The target was the molybdopterin synthase sulfur carrier subunit from Aquificota, possibly a single domain of the full protein. The binder was a nanobody, and its site spread over several strands, the start of a helix, neighbouring loops and the C-terminal tail.

Target sequence: MKVKVLYFSSLKDRIKKSQEVIDIKEKTTVGEFIKILKERYPELEKNFDNVMIAVNEEYASSDQVLKEGDTVAIIPPVSGG

Starting nanobody: QVQLQESGGGLVQPGGSLRLSCAASGSISSIDLEGWYRQVPGKERELVATIHSGGPRFFADSARGRFTISRGNAKNTVYLQMNNLKPEDTAVYYCWSLLDSPTDETTWGQGTQVTVSS

In silico complex, binder last:
């Protein structure tokens, strides 16, 4: 199945894409999807450790199951400076 | 650099509405994401809503259906419209911005108090 991924800030800068479409297995969870992204971009493994994830305009837990055509936003942690 | 200033907080009865504003100044064209979080003293902060400079918006479950996030015509102000307010919405609301940068540089406002009480 296909999902669209949105990247922001450091992820967008390092990946050189603001978005991409990725083929994944049926019943892939958000948590499993982050592991797939870490495998796809191993140099960014730490960048994916503390991200917030939104699916179709809602922040999602790692247990949420992704569906065909979902939009997955990968939001870097918003920490105080 | 970017500076943020919140306004619009106050005391409101349950079921009421408030509109929070976050005015940005400085290098505002470098902002990638903006949003709001809230904090009750003694508790972990809670992310409420986020807006991307290109339009997409993201909401926490607690905000979905009751809150709206938008950007003003001049693009220097982000609004959080809060409707059907409940006592559990009582918190200090902080706006934040995330810059389009390699380092995830974040700026925070000073906070504005929202109190929902009968």
């Amino acid at each position: 199945m296909k999902v669209k991924v949105l990247y922001f800030s450091s992820l967008k800068d390092r990946i050189k894409k603001s978005q991409e479409v990725i083929d994944i297995k049926e019943k892939t969870t958000v948590g499993e999807f982050i592991k797939i992204l870490k495998e796809r971009y191993p140099e960014l493994e730490k960048n994916f450790d503390n991200v917030m994830i939104a699916v179709n305009e809602e922040y999602a837990s790692s247990d949420q199951v992704l569906k065909e055509g979902d939009t997955v936003a990968i939001i870097p942690p918003v920490s105080g400076g | 650099q970017v500076q943020l200033q919140e306004s619009g907080g106050g005391l409101v009865q349950p079921g009421g509405s408030l509109r929070l504003s976050c005015a940005a100044s400085g290098s505002i064209s470098s902002i990638d994401l903006e949003g709001w979080y809230r904090q009750v003293p003694g508790k972990e902060r809670e992310l409420v809503a986020t807006i991307h400079s290109g339009g997409p918006r993201f909401f926490a479950d607690s905000a979905r259906g009751r809150f709206t996030i938008s950007r003003g015509n001049a693009k220097n102000t982000v609004y959080l419209q809060m409707n059907n307010l409940k006592p559990e919405d009582t918190a200090v609301y902080y706006c934040w911005s995330l810059l389009d940068s390699p380092t995830d540089e974040t700026t925070w406002g000073q906070g504005t108090q929202v109190t929902v009480s009968s």

All structures and outcomes described here came from computation, and none from measurement. Residues are numbered sequentially along each chain, not by an antibody scheme.

The site had a hydrophobic middle that included the target's Phe8, Ile75 and Pro76. Around it lay a polar stretch (Ser9, Ser10, Lys12 and Asp13), a loop carrying Glu57, Glu58 and Tyr59, and the tail from Val78 to Gly81. Each variant was made from the running best, initially the starting nanobody, and compared with it.

The first variant had phenylalanine in place of Leu98 and histidine in place of Asp104, both in CDR3. Leu98 had rested against the target's Ser9 and Pro76, while Asp104 had hydrogen-bonded to Ser9 and Ser10 and touched Pro76. The pair was far inferior by the score and was dropped. No reliable binding pose emerged, and the two mutations' effects could not be separated.

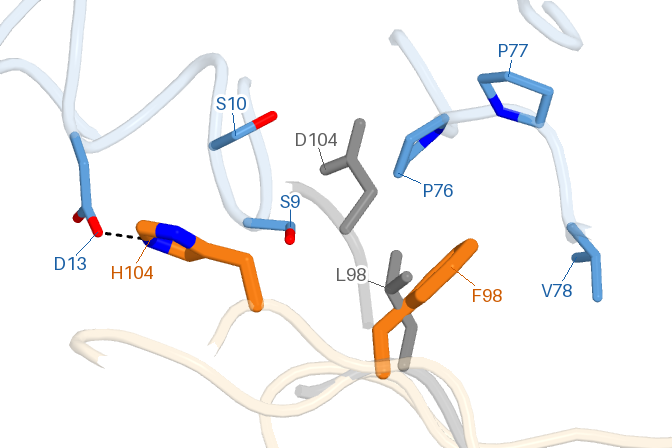
Phenylalanine in place of Leu98 and histidine in place of Asp104, with old side chains gray, new ones orange, and target residues including Ser9, Ser10 and Pro76 blue. Each close-up shows one of several predicted models, with close polar atoms joined by dashes; only those that persist from model to model count as bonds in the text.

The same two positions, facing the target's serines and Pro76, next received glycine in place of Leu98 and glutamine in place of Asp104. This was expected to hurt, and the nanobody could not be placed with confidence. Glycine removes a hydrophobic side chain and glutamine lengthens and neutralizes a hydrogen-bonding one, so either could have been responsible.

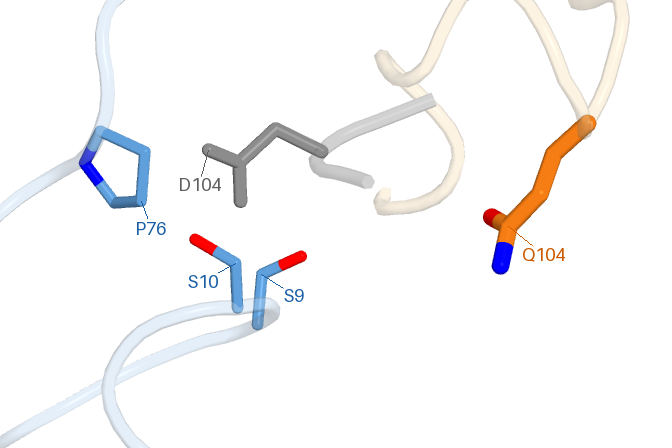
Glutamine in place of Asp104, laid onto the earlier design's pose beside the target's Ser9, Ser10 and Pro76.

Phenylalanine in place of Leu98 was then tried alone, again changing the residue that met the target's Ser9 and Pro76. By the score it was far inferior, with no dependable pose. This mutation was therefore enough for a large loss even with Asp104 intact, probably because an aromatic ring was too bulky for the space.

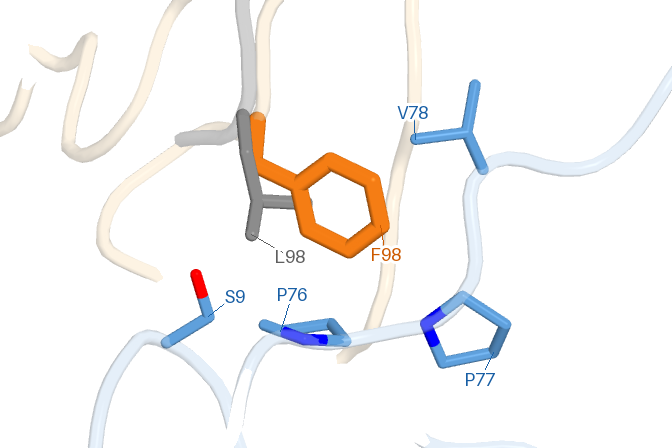
Phenylalanine in place of Leu98, near the target's Ser9, Pro76, Pro77 and Val78.

Another variant combined tryptophan in place of Asp32, in CDR1, with lysine in place of Phe59, in CDR2. Asp32 had touched the target's Phe8, hydrogen-bonded to the Ser9 backbone and formed a salt bridge with Lys12. The binder's Phe59 had paired backbone to backbone with the target's Glu57 and Tyr59. The combination was expected to hurt badly. Crowding by tryptophan was plausible, but no trustworthy complex was available to show it, and the lysine may have contributed.

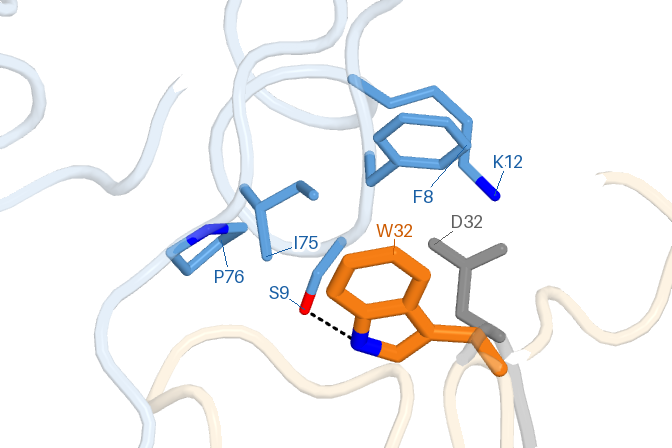
Tryptophan in place of Asp32, with the target's Phe8, Ser9, Lys12, Ile75 and Pro76.

Serine in place of Thr106 trimmed a CDR3 residue that had only grazed the target's Pro77, Val78 and Ser79. The score was essentially unchanged, and the mutation was not kept. Serine brushed Ser79 alone, and a few contacts elsewhere lapsed, including a hydrogen bond from the binder's Trp108 to the Ser79 backbone. Threonine's methyl group apparently mattered little.

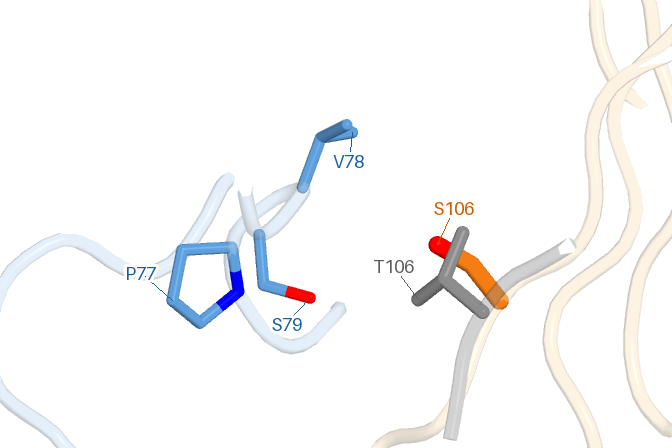
Serine in place of Thr106, beside the target's Pro77, Val78 and Ser79.

Leucine in place of Asp32 came together with tyrosine in place of Phe58. Asp32 had engaged the target's Phe8, Ser9 and Lys12, while Phe58, in CDR2, had nestled among Phe8, Ala54, Glu57, Tyr59, Ala73 and Ile75. The variant proved far inferior by the score and gave no convincing pose. A hydroxyl could be costly to bury in that largely nonpolar pocket, although the tyrosine was never tested apart from the leucine.

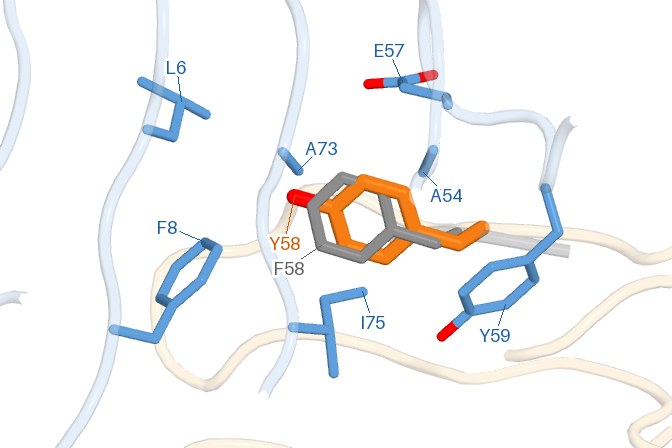
Tyrosine in place of Phe58, among target residues including Phe8, Ala54, Tyr59, Ala73 and Ile75.

Asparagine in place of Pro102 altered a CDR3 residue that had leaned on the target's Asp13. It was expected to hurt and was set aside. Asparagine still lay against Asp13, so the contacts did not explain the loss.

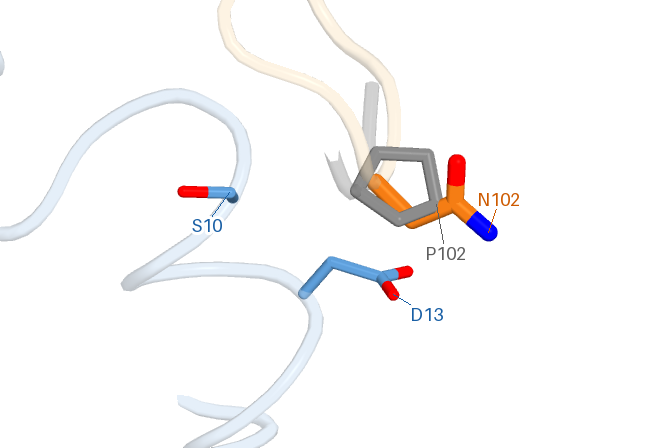
Asparagine in place of Pro102, near the target's Ser10 and Asp13.

In CDR2, tyrosine in place of Thr50 enlarged a residue that had hydrogen-bonded to the target's Tyr59. The result was inferior by the score. The new ring reached the target's Ile75, but the hydrogen bond disappeared, and the binder's Phe58 lost touch with both Tyr59 and Ile75. The larger side chain seemed to have gained its contact at a neighbour's expense.

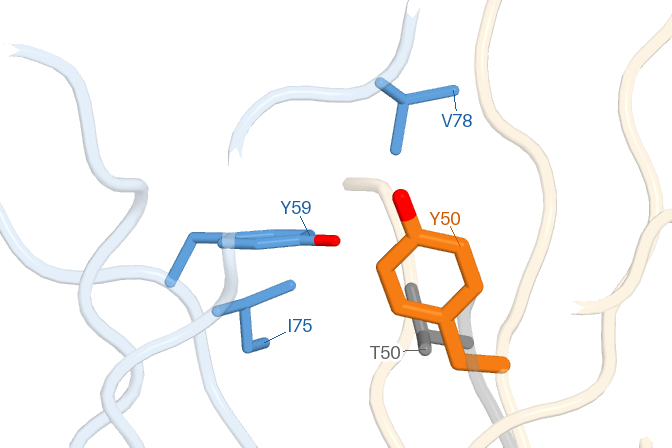
Tyrosine in place of Thr50, with the target's Tyr59, Ile75 and Val78.

Glycine in place of Asp32 removed the side chain that had met the target's Phe8, Ser9 and Lys12. It was expected to make little difference, and the starting nanobody remained the running best. Glycine made no lasting contact, and bonds shifted elsewhere: the binder's Ser101 let go of Ser9 and Ser10, while its Asp100 and Arg45 bonded to the backbones of the target's Ser9 and Gly80, respectively. The Asp32 salt bridge thus looked dispensable, suggesting that the earlier losses involving this position came from added bulk or from the accompanying mutations.

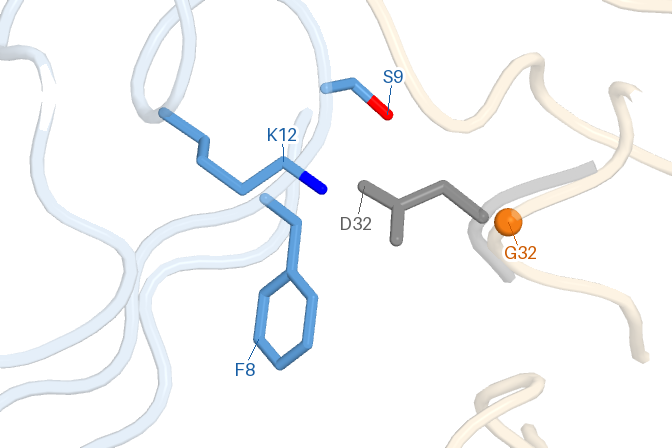
Glycine in place of Asp32, facing the target's Phe8, Ser9 and Lys12.

Asparagine in place of Phe59 changed the residue whose backbone had paired with the target's Glu57 and Tyr59. This variant was superior by the score and became the running best. The backbone bonds persisted, and the binder's Thr50 now also pressed against Tyr59. An unfavorable approach between the binder's Asp61 and the target's Glu58 disappeared, as did the packing of the binder's Arg64 against that glutamate. A smaller, polar side chain may have let this stretch settle better along the acidic loop.

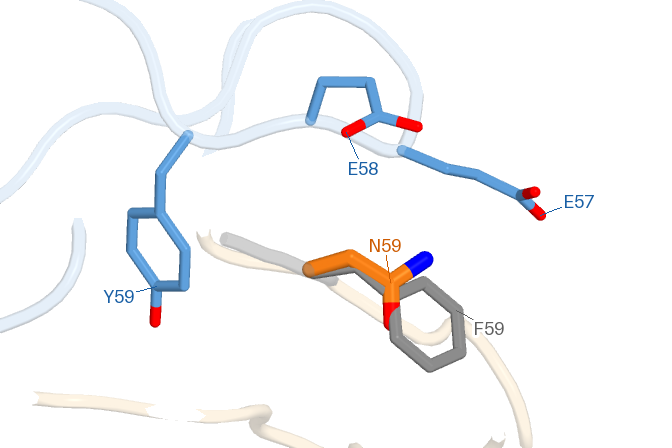
Asparagine in place of Phe59, alongside the target's Glu57, Glu58 and Tyr59.

With Asn59 carried forward, arginine in place of Pro56 changed a CDR2 position that had made no consistent contact with the target. It was expected to help and joined the running best. Arginine lay against the target's Leu6 and Glu57 and formed a salt bridge with the latter, while the binder's Arg45 picked up Gly81 in the tail. These gains probably outweighed bringing a positive charge near the target's Lys4.

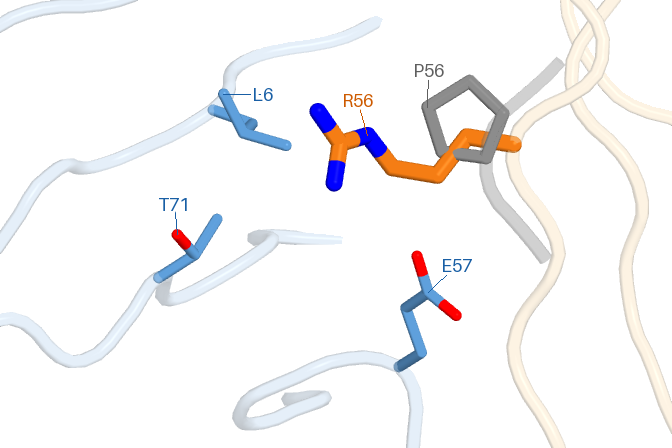
Arginine in place of Pro56, with the target's Leu6, Glu57 and Thr71.

The next variant had phenylalanine back in place of Asn59 and threonine in place of Ser101. Both old residues had bonded through their backbones, Asn59 to the target's Glu57 and Tyr59, and Ser101, in CDR3, to Ser9 and Ser10. By the score, the pair was inferior. Those bonds all survived, but the binder's Arg56 lost its salt bridge to Glu57. This agreed with the earlier preference for asparagine, though threonine could have shared the blame.

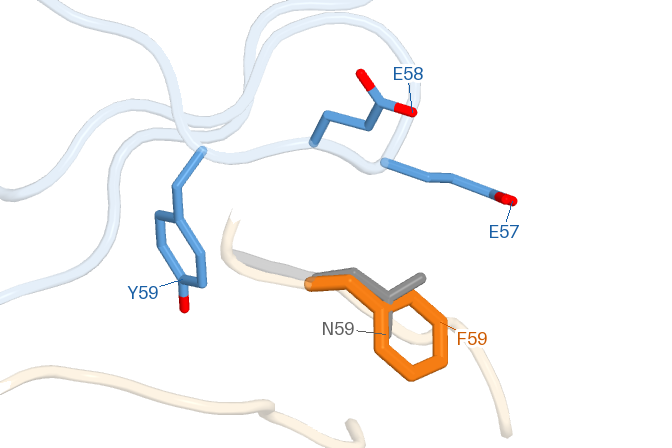
Phenylalanine in place of Asn59, alongside the target's Glu57, Glu58 and Tyr59.

Isoleucine in place of Ser101 followed alone, at the same backbone link to the target's Ser9 and Ser10. It scored about level with the running best and was not adopted. Its backbone held Ser10 and exchanged Ser9 for Asp13. The target's Ser9 also lost the binder's Leu98 and Leu99 but gained contacts with Asp32, so the rearrangements may have roughly cancelled.

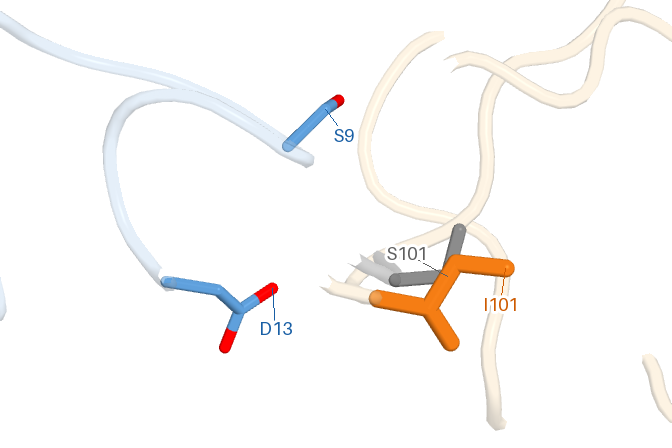
Isoleucine in place of Ser101, near the target's Ser9 and Asp13.

Tyrosine in place of Leu33 was paired with histidine in place of Arg57. Leu33, in CDR1, had sat against the target's Phe8 and Ile75, whereas Arg57, in CDR2, had only skimmed Glu57. The mutations were expected to hurt greatly, and the binding pose became uncertain. Crowding of the hydrophobic middle by tyrosine seemed the likelier cause, but neither mutation was isolated.

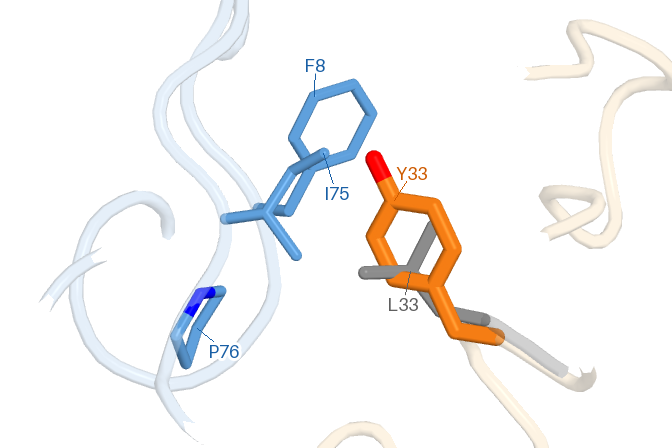
Tyrosine in place of Leu33, with the target's Phe8, Ile75 and Pro76.

Threonine in place of Arg57 was paired with isoleucine in place of Leu98. The arginine had made glancing contact with the target's Glu57, and the leucine had rested on Ser9 and Pro76. The variant was superior by the score, and both mutations entered the running best. Threonine still only skimmed Glu57. Isoleucine lay against Pro76 and Val78, and the binder's Leu33 shifted from the target's Ile75 to Pro76. A branched aliphatic side chain of this shape may have suited the base of the tail, although the gain could not be assigned to either mutation alone.

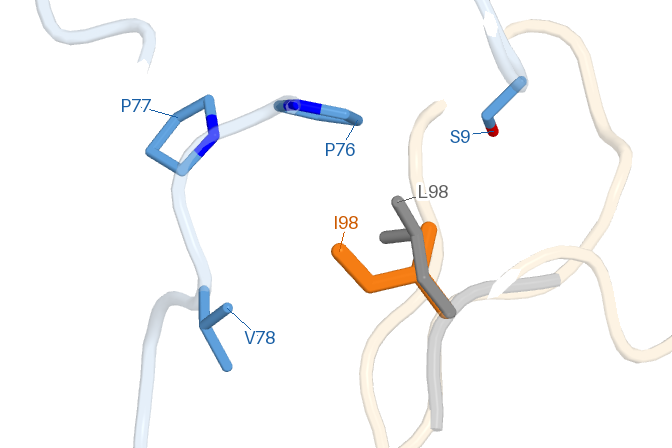
Isoleucine in place of Leu98, near the target's Ser9, Pro76, Pro77 and Val78.

Glutamate in place of Pro102 revisited the contact with the target's Asp13. It was expected neither to help nor to hurt, and proline stayed. Glutamate kept the contact despite bringing two negative charges together. Why it was tolerated when asparagine, in an earlier background, had not been was unclear from the contacts.

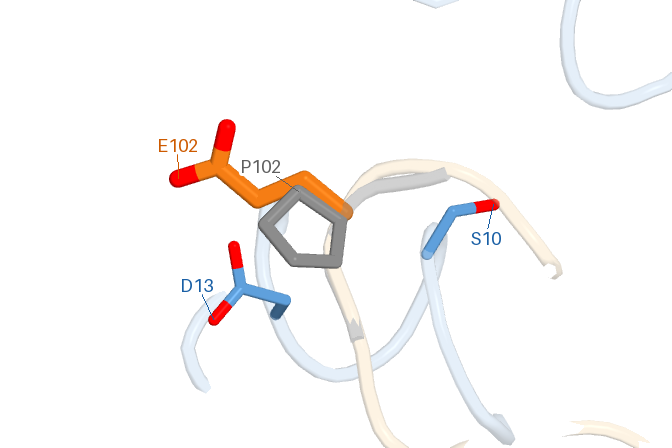
Glutamate in place of Pro102, near the target's Ser10 and Asp13.

Serine in place of Asp100 was then combined with glutamate in place of Pro102. Asp100, in CDR3, had formed a salt bridge with the target's Lys12, and Pro102 had touched Asp13. This variant was inferior by the score and was discarded. Both new residues made only faint contacts, the salt bridge was gone, and the binder's Leu99 and Asp104 lost hydrogen bonds to Ser9. Since the glutamate alone had been neutral, the loss pointed to replacing Asp100, either in itself or in this combination.

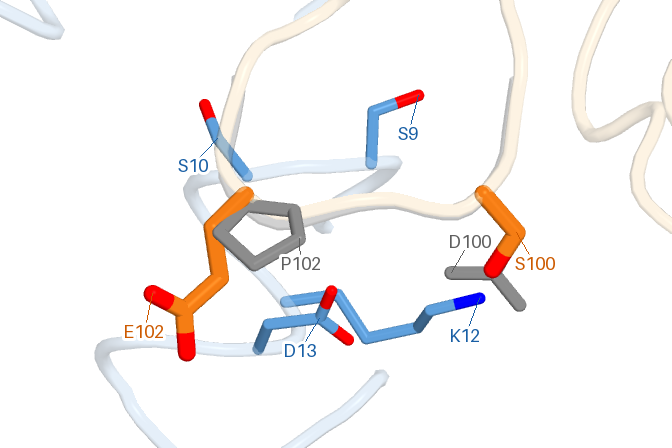
Serine in place of Asp100 and glutamate in place of Pro102, with the target's Ser9, Ser10, Lys12 and Asp13.

The best design overall carried arginine in place of Pro56, threonine in place of Arg57, asparagine in place of Phe59 and isoleucine in place of Leu98. It was far superior to the starting nanobody by the score, and its interface was predicted with confidence.

Final nanobody: QVQLQESGGGLVQPGGSLRLSCAASGSISSIDLEGWYRQVPGKERELVATIHSGGRTFNADSARGRFTISRGNAKNTVYLQMNNLKPEDTAVYYCWSILDSPTDETTWGQGTQVTVSS

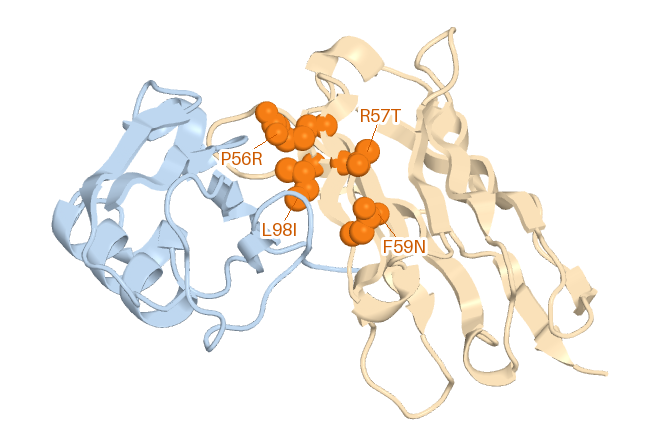
The whole final complex, with the target pale blue, the binder pale orange and the side chains that differ from the start as orange spheres.

The predictions favored a binder that covered the target's hydrophobic middle without crowding it, using phenylalanine at 58 and medium-sized aliphatic residues at 33 and 98. The binder's Tyr37, Trp96 and Trp108 surrounded Val78 in the target's tail, though none was varied. Along the target's acidic loop, the preferred arrangement was arginine at binder position 56 to meet Glu57, asparagine at 59 with its backbone paired to the loop, and a small hydrogen-bonding threonine at 50. Against the polar stretch, it was Asp100 opposite the target's Lys12, with Asp104 and the CDR3 backbone holding Ser9 and Ser10.

Binder positions 32, 101, 102 and 106 each accepted a substitution without gain, although asparagine at 102 was disfavored. The clearest thing to avoid was added bulk where the interface already fitted. Aromatic replacements at 50 and 98 were expected to hurt on their own, and larger side chains at 32, 33 and 58 appeared only in double mutants that were far inferior by the score.